The chemical problem at this site is how to cover a mixed surface, where aromatic rings and prolines lie beside exposed backbone and charged side chains. A binder has to bury the greasy parts without stranding the polar ones. The target is an S16 family serine protease from the Terrabacteria group, possibly a single domain of it, and the binder is a nanobody. All structures and changes in binding here come from computation, and none has been measured.

Target sequence: LFYENSHTKPKNNIKISGTGGIEEDGTVTPIGGIYHKVLASKNNGAQIMFVPWGNYPGALGAKEDLGAKELEIIPVQNLSEAITYINEM

Starting nanobody: QVQLVESGGGLVQAGDSLRLSCAASGRTDSIEVVAWFRQAPGKEREFVAAISWKSGSSYYADSVRGRFTISKDNAKNTVNLRMNSLKSEDTAIYYCAARASGSRRAGLGEEYFNYWGQGTQVTVSS

Structure prediction before any mutation:
């Protein structure tokens, strides 16, 4: 599953996306179709995309292929890592 | 071009700790992922741990999770592997590998990494 958030706060108009399966303990698991998910994130104007580690190579390749220079791909093992990253922005 | 040089291997006793270092040079701004692999005698090379160059996020094989820590020293362009609670089954040649520029490959298999160091021997005796 993924997380997308749009902020109206003055310091943060950052659009965040993400993908991955989520287990009950918060573990983020790989998904299919990572290329299309990166494309969708780029087209939606996301600046950050969280991905499962297993999808990280594919996501980086998609970003390069699509020229998505303003989209930062962040690999995570679990949901709490993504939340921590967001909170420390 | 990226060059990788491993160091820190040696002979230790079971239960000891050891730190491996991987010094990266050349076009280090192009690095996306650094990983450690290891190859025990008579076995295939296996994934140990990876770190995202840019984000610092890390990932571990199940066999080392909780005992090994991968980290990056940005000032020195080095990636370290701190290995605690070593066991005889950790004996292997340890290789540093890097991926520069993206790939459409899934997973962190050997084929994803396009730069490799020469390896450093770690021997754990009882």

Numbering runs sequentially along each chain, with no antibody scheme, and every swap is in the nanobody. At the start, its CDR2 lies against target Trp53, Tyr56, Ile74 and Pro75, CDR1 meets target Tyr56 and Leu60, and CDR3 follows the target helix from Trp53 to Asp65.

The first design, p.Gly102Leu + p.Arg104Tyr, is expected to weaken the complex. Gly102 loses its backbone hydrogen bond to target Glu64, and the leucine only grazes the surface. Arg104 gives up a salt bridge with target Asp65, while the tyrosine rests on target Tyr35, Gly61 and Ala62. The new packing apparently fails to repay the lost polar contacts.

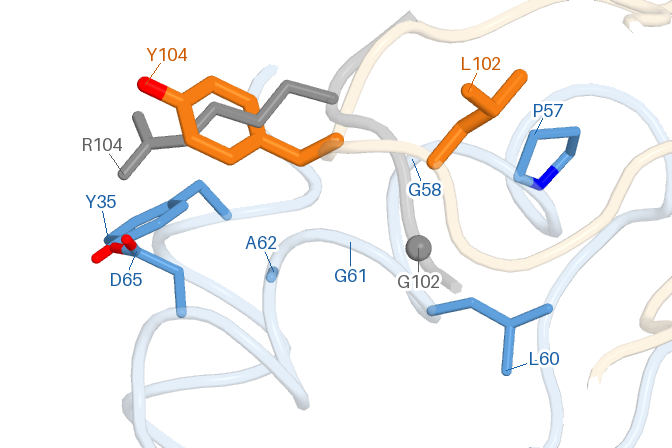
The swaps p.Gly102Leu + p.Arg104Tyr, with old side chains in gray, new ones in orange and target residues, including Tyr35, Gly61 and Asp65, in blue. Throughout, dashed lines are the polar contacts of just the one model drawn; some don't hold up in repeat predictions, and the text doesn't count them.

The p.Ala50Val + p.Ile51Pro variant is predicted to engage the target far less strongly than the starting nanobody. Ala50 sits against target Trp53, which Ile51 only brushes. Valine may crowd that ring and proline may distort the nanobody's strand, but the modelled pose is too uncertain to tell.

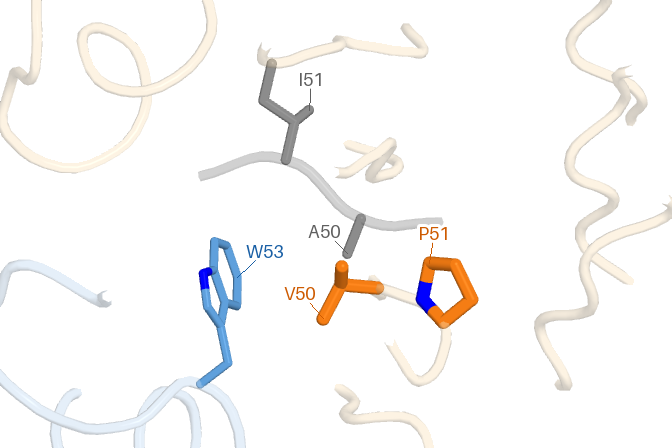
The swaps p.Ala50Val + p.Ile51Pro beside target Trp53.

The computed affinity with p.Leu108Ile + p.Tyr112Gln trails the starting value by a wide margin. Leu108 in CDR3 spans target Trp53 and Pro57, whereas isoleucine, branching closer to the backbone, reaches only Trp53. Gln112 still meets target Pro57, but without tyrosine's ring. Both swaps plausibly thin the cover over that proline.

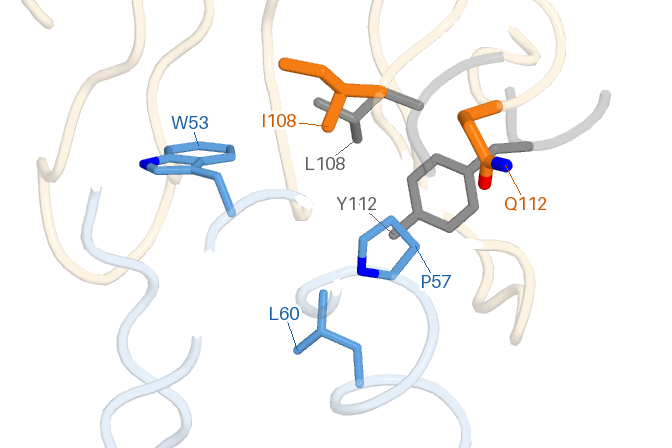
The swaps p.Leu108Ile + p.Tyr112Gln with target Trp53, Pro57 and Leu60.

With p.Val33Ile + p.Ser55Ile + p.Arg105Lys, modelled binding moves upward, making this the best design so far. Val33 touches only target Tyr56, while isoleucine adds Trp53 and Pro57. At position 55, isoleucine extends serine's contact with target Ile74 to Glu72 and Pro75. Lys105, like the arginine, stays at the fringe, and nanobody Lys54 gains a salt bridge with target Glu72. Fuller hydrophobic packing is a reasonable explanation, though no single swap can claim the gain.

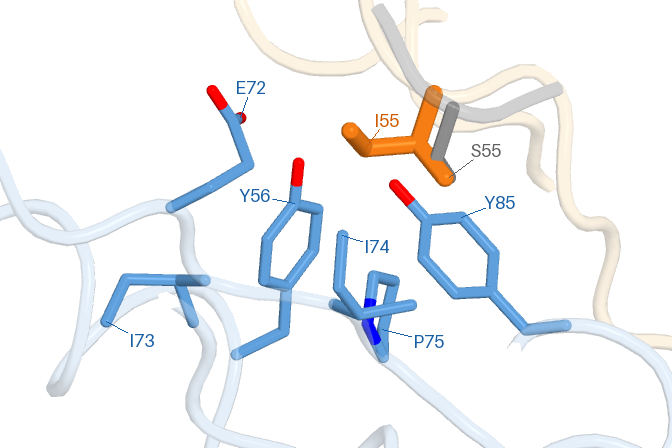
The swap p.Ser55Ile near target Glu72, Ile74 and Pro75.

On that new background, p.Ser101Pro + p.Arg104Trp is expected to weaken the complex greatly. Arg104 has no stable partner by now, and tryptophan finds target Tyr35, Gly61 and Ala62. Position 101 skims target Glu64 either way. The contacts don't explain the loss, although proline could restrict the shape of CDR3.

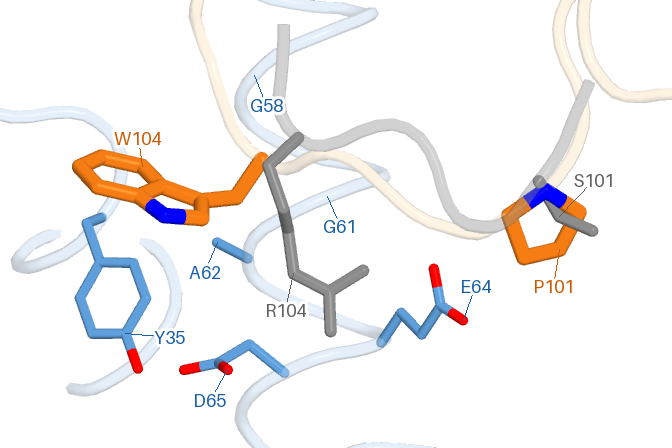
The swaps p.Ser101Pro + p.Arg104Trp near target Tyr35, Gly61, Ala62 and Glu64.

The p.Ala50Tyr + p.Ser52Gly + p.Arg104Asn variant is modelled as binding much less strongly than the best design so far, with no reliable pose. Tyrosine puts a large ring where alanine fits against target Trp53, and glycine removes the Ser52 side chain, which nestles against target Trp53 and hydrogen-bonds to Tyr56. Either could matter, while Arg104 has no lasting contact to lose.

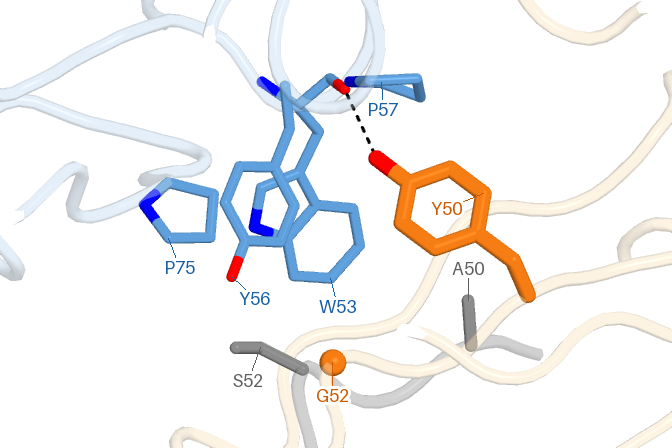
The swaps p.Ala50Tyr + p.Ser52Gly with target Trp53 and Tyr56.

The predicted affinity conferred by p.Arg99Ile + p.Arg104Trp exceeds that of the best design so far, and both swaps are carried forward. Ile99 keeps arginine's packing against target Pro57, though not its hydrogen bond to that residue's backbone. Trp104 lies over target Gly58 and Gly61 and hydrogen-bonds to the Gly58 backbone. Glycines leave a helix face open, which can suit a flat ring. The same tryptophan sits differently alongside Pro101, so its value probably depends on the rest of the loop.

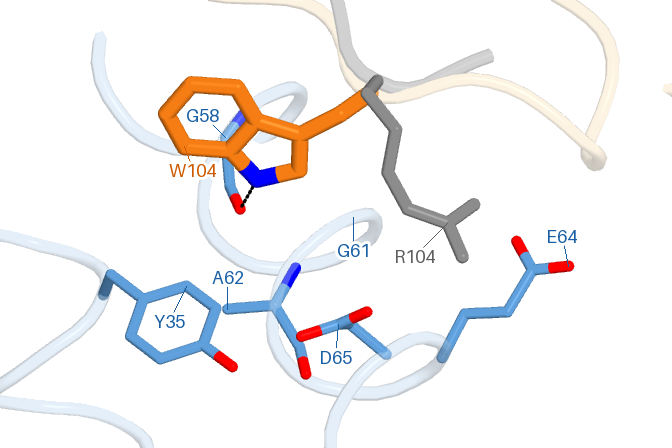
The swap p.Arg104Trp with target Gly58 and Gly61.

After p.Glu32Tyr + p.Ser52Val, computed binding drops sharply, and the pose cannot be trusted. Glu32 in CDR1 rests on target Leu60, near the like charge of Glu64, so removing its charge looks attractive. But valine also takes away the Ser52 hydroxyl beside target Tyr56, which may outweigh any relief.

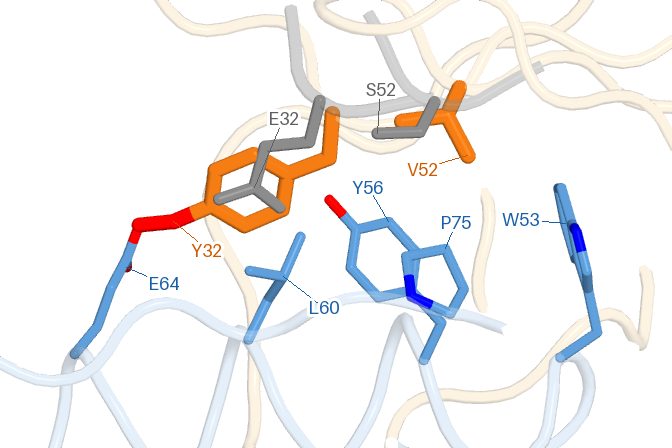
The swaps p.Glu32Tyr + p.Ser52Val near target Tyr56, Leu60 and Glu64.

The pair p.Ile33Val + p.Ile55Thr is expected to leave a much weaker complex. Val33 touches target Trp53 and Tyr56 but no longer Pro57. Thr55 holds target Ile74 while letting go of Glu72 and Pro75. Both side chains shrink, so lost packing is a likely cause, though its division between them is unclear.

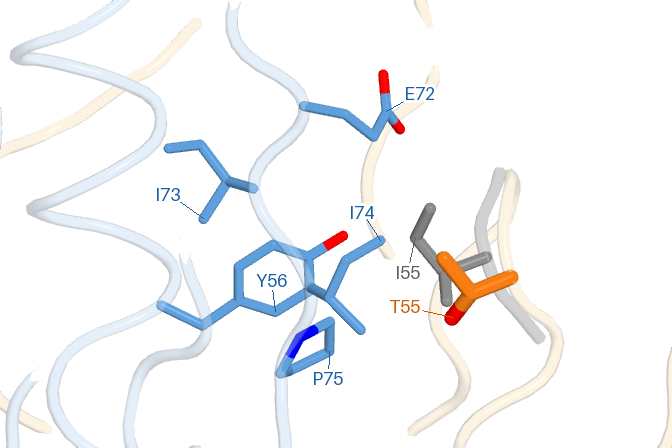
The swap p.Ile55Thr near target Glu72, Ile74 and Pro75.

The p.Ile33Met + p.Ser58Leu + p.Gly102Lys variant engages the target far less strongly in the model. Met33 also trades target Pro57 for Trp53. Leu58 loses serine's backbone hydrogen bonds to target Trp53 and Gln77, and Lys102 leans on target Glu64 without a salt bridge or glycine's hydrogen bond. Nanobody Ser52 loses its bond to target Tyr56 too, so the damage looks widespread.

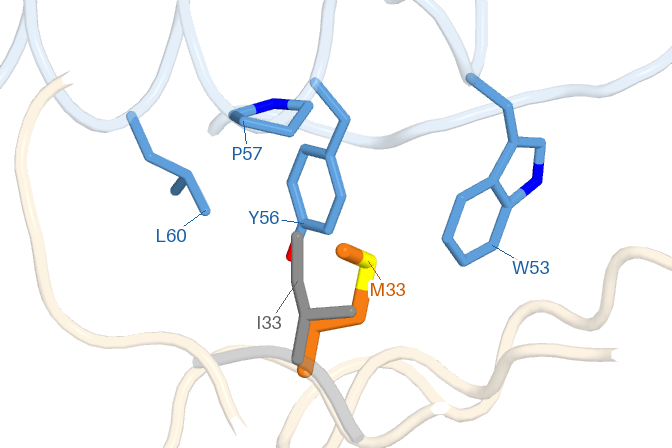
The swap p.Ile33Met with target Trp53, Tyr56 and Pro57.

The predicted affinity with p.Tyr59Ile + p.Gly102Gln roughly equals that of the best design so far, which stays in place. Isoleucine covers target Trp53 and Gln77 as tyrosine does, suggesting that a ring is optional here. Gln102 loses the backbone hydrogen bond to target Glu64, so that bond seems dispensable, at least in this pairing.

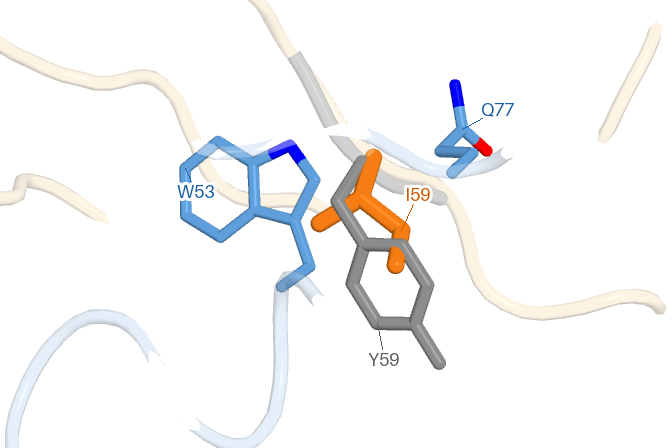
The swap p.Tyr59Ile with target Trp53 and Gln77.

With p.Ile55Ser + p.Ser58Ala, modelled binding moves neither up nor down to any real degree, and the swaps are not kept. Ser55 retains only target Ile74, and Ala58 keeps the backbone bond to target Trp53 but not Gln77. Nanobody Ser52, Lys54 and Ser57 pick up contacts with target Pro75, Glu72 and Trp53, respectively, perhaps compensating. Ile55 therefore looks replaceable, which points tentatively to position 33 in the loss with p.Ile33Val + p.Ile55Thr.

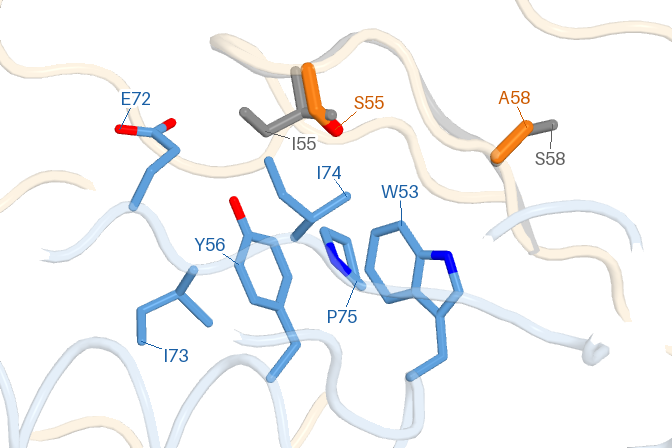
The swaps p.Ile55Ser + p.Ser58Ala near target Trp53, Ile74 and Pro75.

The combination p.Ile51Met + p.Ile55Phe + p.Ile99Phe is expected to weaken the complex substantially. Met51 remains marginal to target Trp53. Phe55 exchanges target Pro75 for Tyr85, and Phe99 adds target Leu60 to Pro57. The contacts offer no clear reason for the drop, though the rings may fit awkwardly or methionine may disturb the nanobody's own packing.

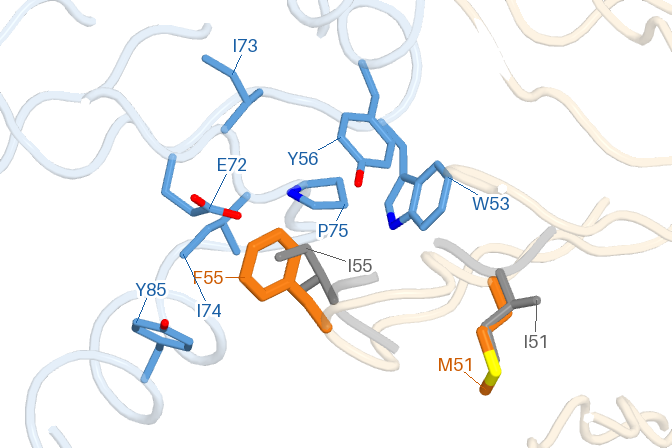
The swaps p.Ile51Met + p.Ile55Phe near target Trp53, Ile74 and Tyr85.

The p.Ile99Val + p.Gly102Glu + p.Leu108Pro variant is predicted to bind far less strongly, and its pose shifts. None of the new residues holds a stable contact, so their predecessors' grip on target Trp53, Pro57 and Glu64 is gone. Valine is shorter, proline constrains the backbone, and glutamate could be repelled by target Glu64.

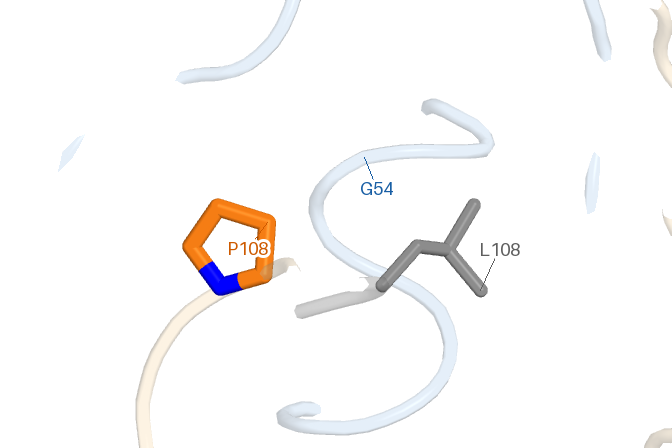
The swap p.Leu108Pro near target Gly54, with the old binder laid onto the new pose.

The computed affinity with p.Ser52Ile + p.Tyr59Met falls well short of the best design so far. Met59 keeps tyrosine's partners, target Trp53 and Gln77. Ile52 adds target Pro75 but cannot hydrogen-bond to Tyr56, and nanobody Ile33 loses that ring as well. Together with the glycine and valine designs, this suggests that position 52 needs a small side chain with a hydroxyl.

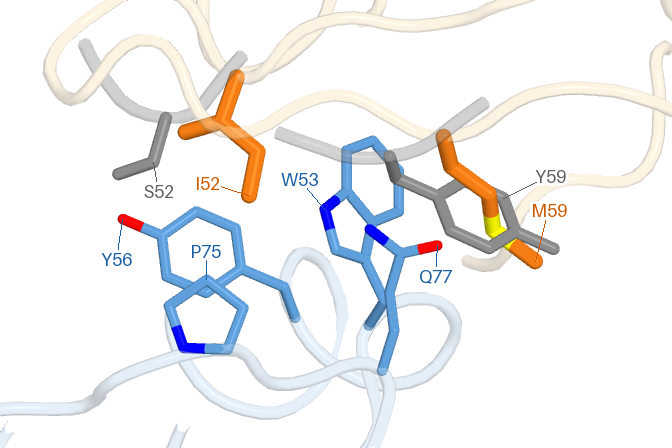
The swaps p.Ser52Ile + p.Tyr59Met with target Trp53, Tyr56, Pro75 and Gln77.

After p.Ile33Met + p.Trp104Phe, modelled binding moves steeply downward. Met33 keeps target Tyr56 and Pro57 this time and adds Trp53, so lost reach cannot be methionine's general problem. Phe104 lies against target Gly61 and Glu64, but lacks the indole NH to bond with the Gly58 backbone. That loss, or methionine's different shape, may be responsible.

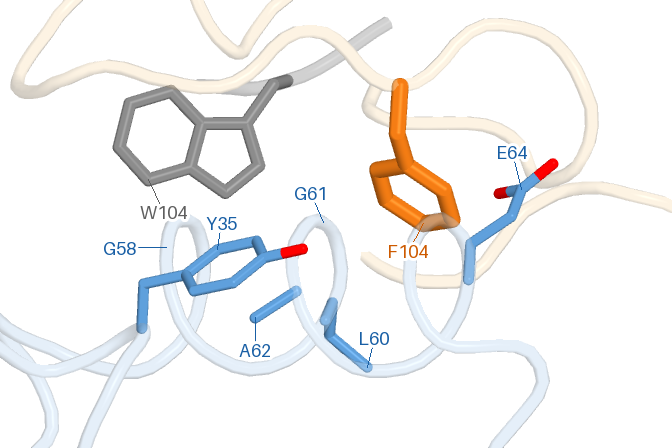
The swap p.Trp104Phe with target Gly58, Gly61 and Glu64.

Next, p.Glu32His + p.Ser57Gly + p.Leu108Phe is expected to loosen the complex considerably. His32 stays on target Leu60 without the charge conflict, but Gly57 loses serine's hydrogen bond to the target Pro75 backbone. Phe108 touches target Trp53 and misses Pro57. As with isoleucine and proline, the replacement fails to span both, which hints that leucine's shape matters.

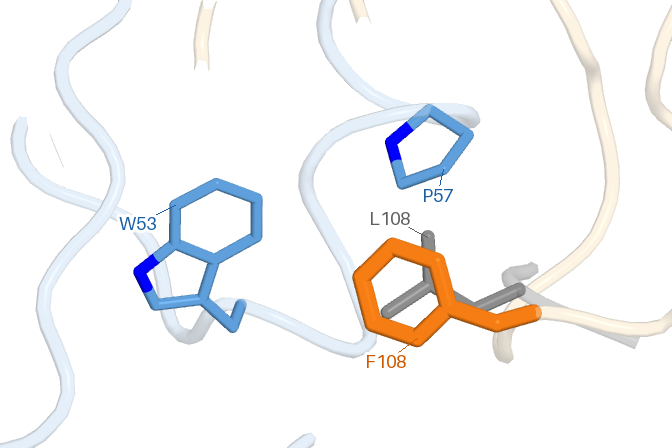
The swap p.Leu108Phe with target Trp53 and Pro57.

The p.Ser103Gly + p.Ala106Glu variant engages the target more strongly in the model and becomes the best design so far. Position 103 has no stable contact before or after, and Glu106 only skirts target Gly54, as alanine does, and Gly58. The gain may be indirect, since nanobody Lys105 now forms a salt bridge with target Glu64 and nanobody Lys54 again lies against target Glu72. Glycine's flexibility could let CDR3 settle differently.

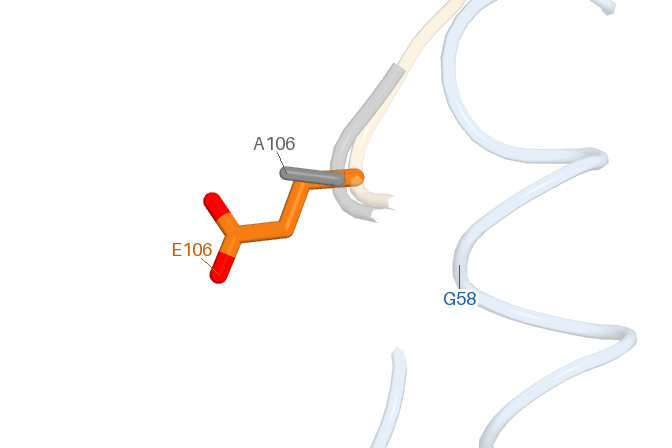
The swap p.Ala106Glu near target Gly58.

The predicted affinity with p.Ile51Leu + p.Ser101Leu lags far behind that of the best design so far. Both positions remain peripheral, 51 to target Trp53 and 101 to target Glu64. Yet the salt bridge from Lys105 to target Glu64 disappears, as does Lys54's packing against target Glu72. These swaps may act through loop shape.

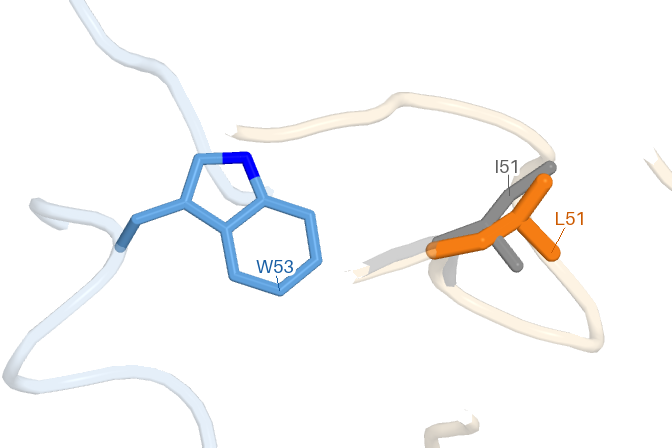
The swap p.Ile51Leu beside target Trp53.

The best design overall is therefore p.Val33Ile + p.Ser55Ile + p.Arg99Ile + p.Ser103Gly + p.Arg104Trp + p.Arg105Lys + p.Ala106Glu. It is predicted to bind far better than the starting nanobody, with a confidently modelled interface.

Its sequence: QVQLVESGGGLVQAGDSLRLSCAASGRTDSIEIVAWFRQAPGKEREFVAAISWKIGSSYYADSVRGRFTISKDNAKNTVNLRMNSLKSEDTAIYYCAAIASGGWKEGLGEEYFNYWGQGTQVTVSS

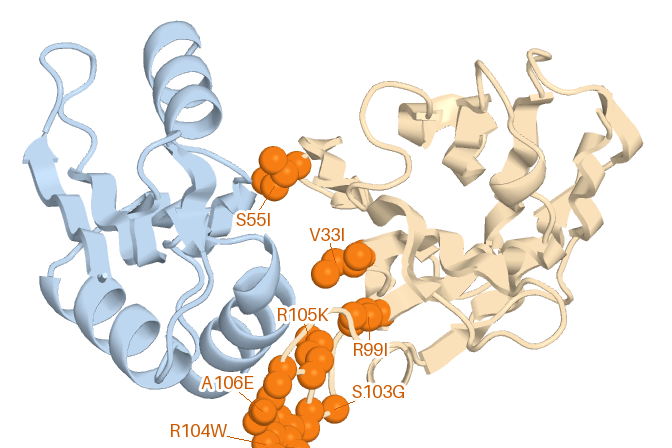
The whole final complex, with the target in pale blue, the binder in pale orange and the side chains that differ from the start as orange spheres.

What the predictions favor is closely fitted aliphatic cover over target Trp53, Tyr56 and Pro57, supplied by nanobody Ile33, Ile99 and Leu108, with little Ala50 against Trp53. They favor serine at 52 to hydrogen-bond with target Tyr56, and serine at 57 for the target Pro75 backbone. At the edges, Lys54 and Lys105 pair with target Glu72 and Glu64, and Lys105 also lies along target Pro57 and Leu60 and forms a backbone bond with Gly58. Trp104 is retained, but is not among the final steady contacts, so its role is less certain. Positions 55, 58, 59 and 102 allow some substitutions, depending on the accompanying swap.

The predictions argue against added bulk at 50, losing the hydroxyl at 52, reshaping 33 or 108, and putting proline into these loops. They also discourage changing Ile51 or Ser101 merely because these hardly touch the target. Since the swaps all come in groups, each of these preferences is an inference from the pattern across designs.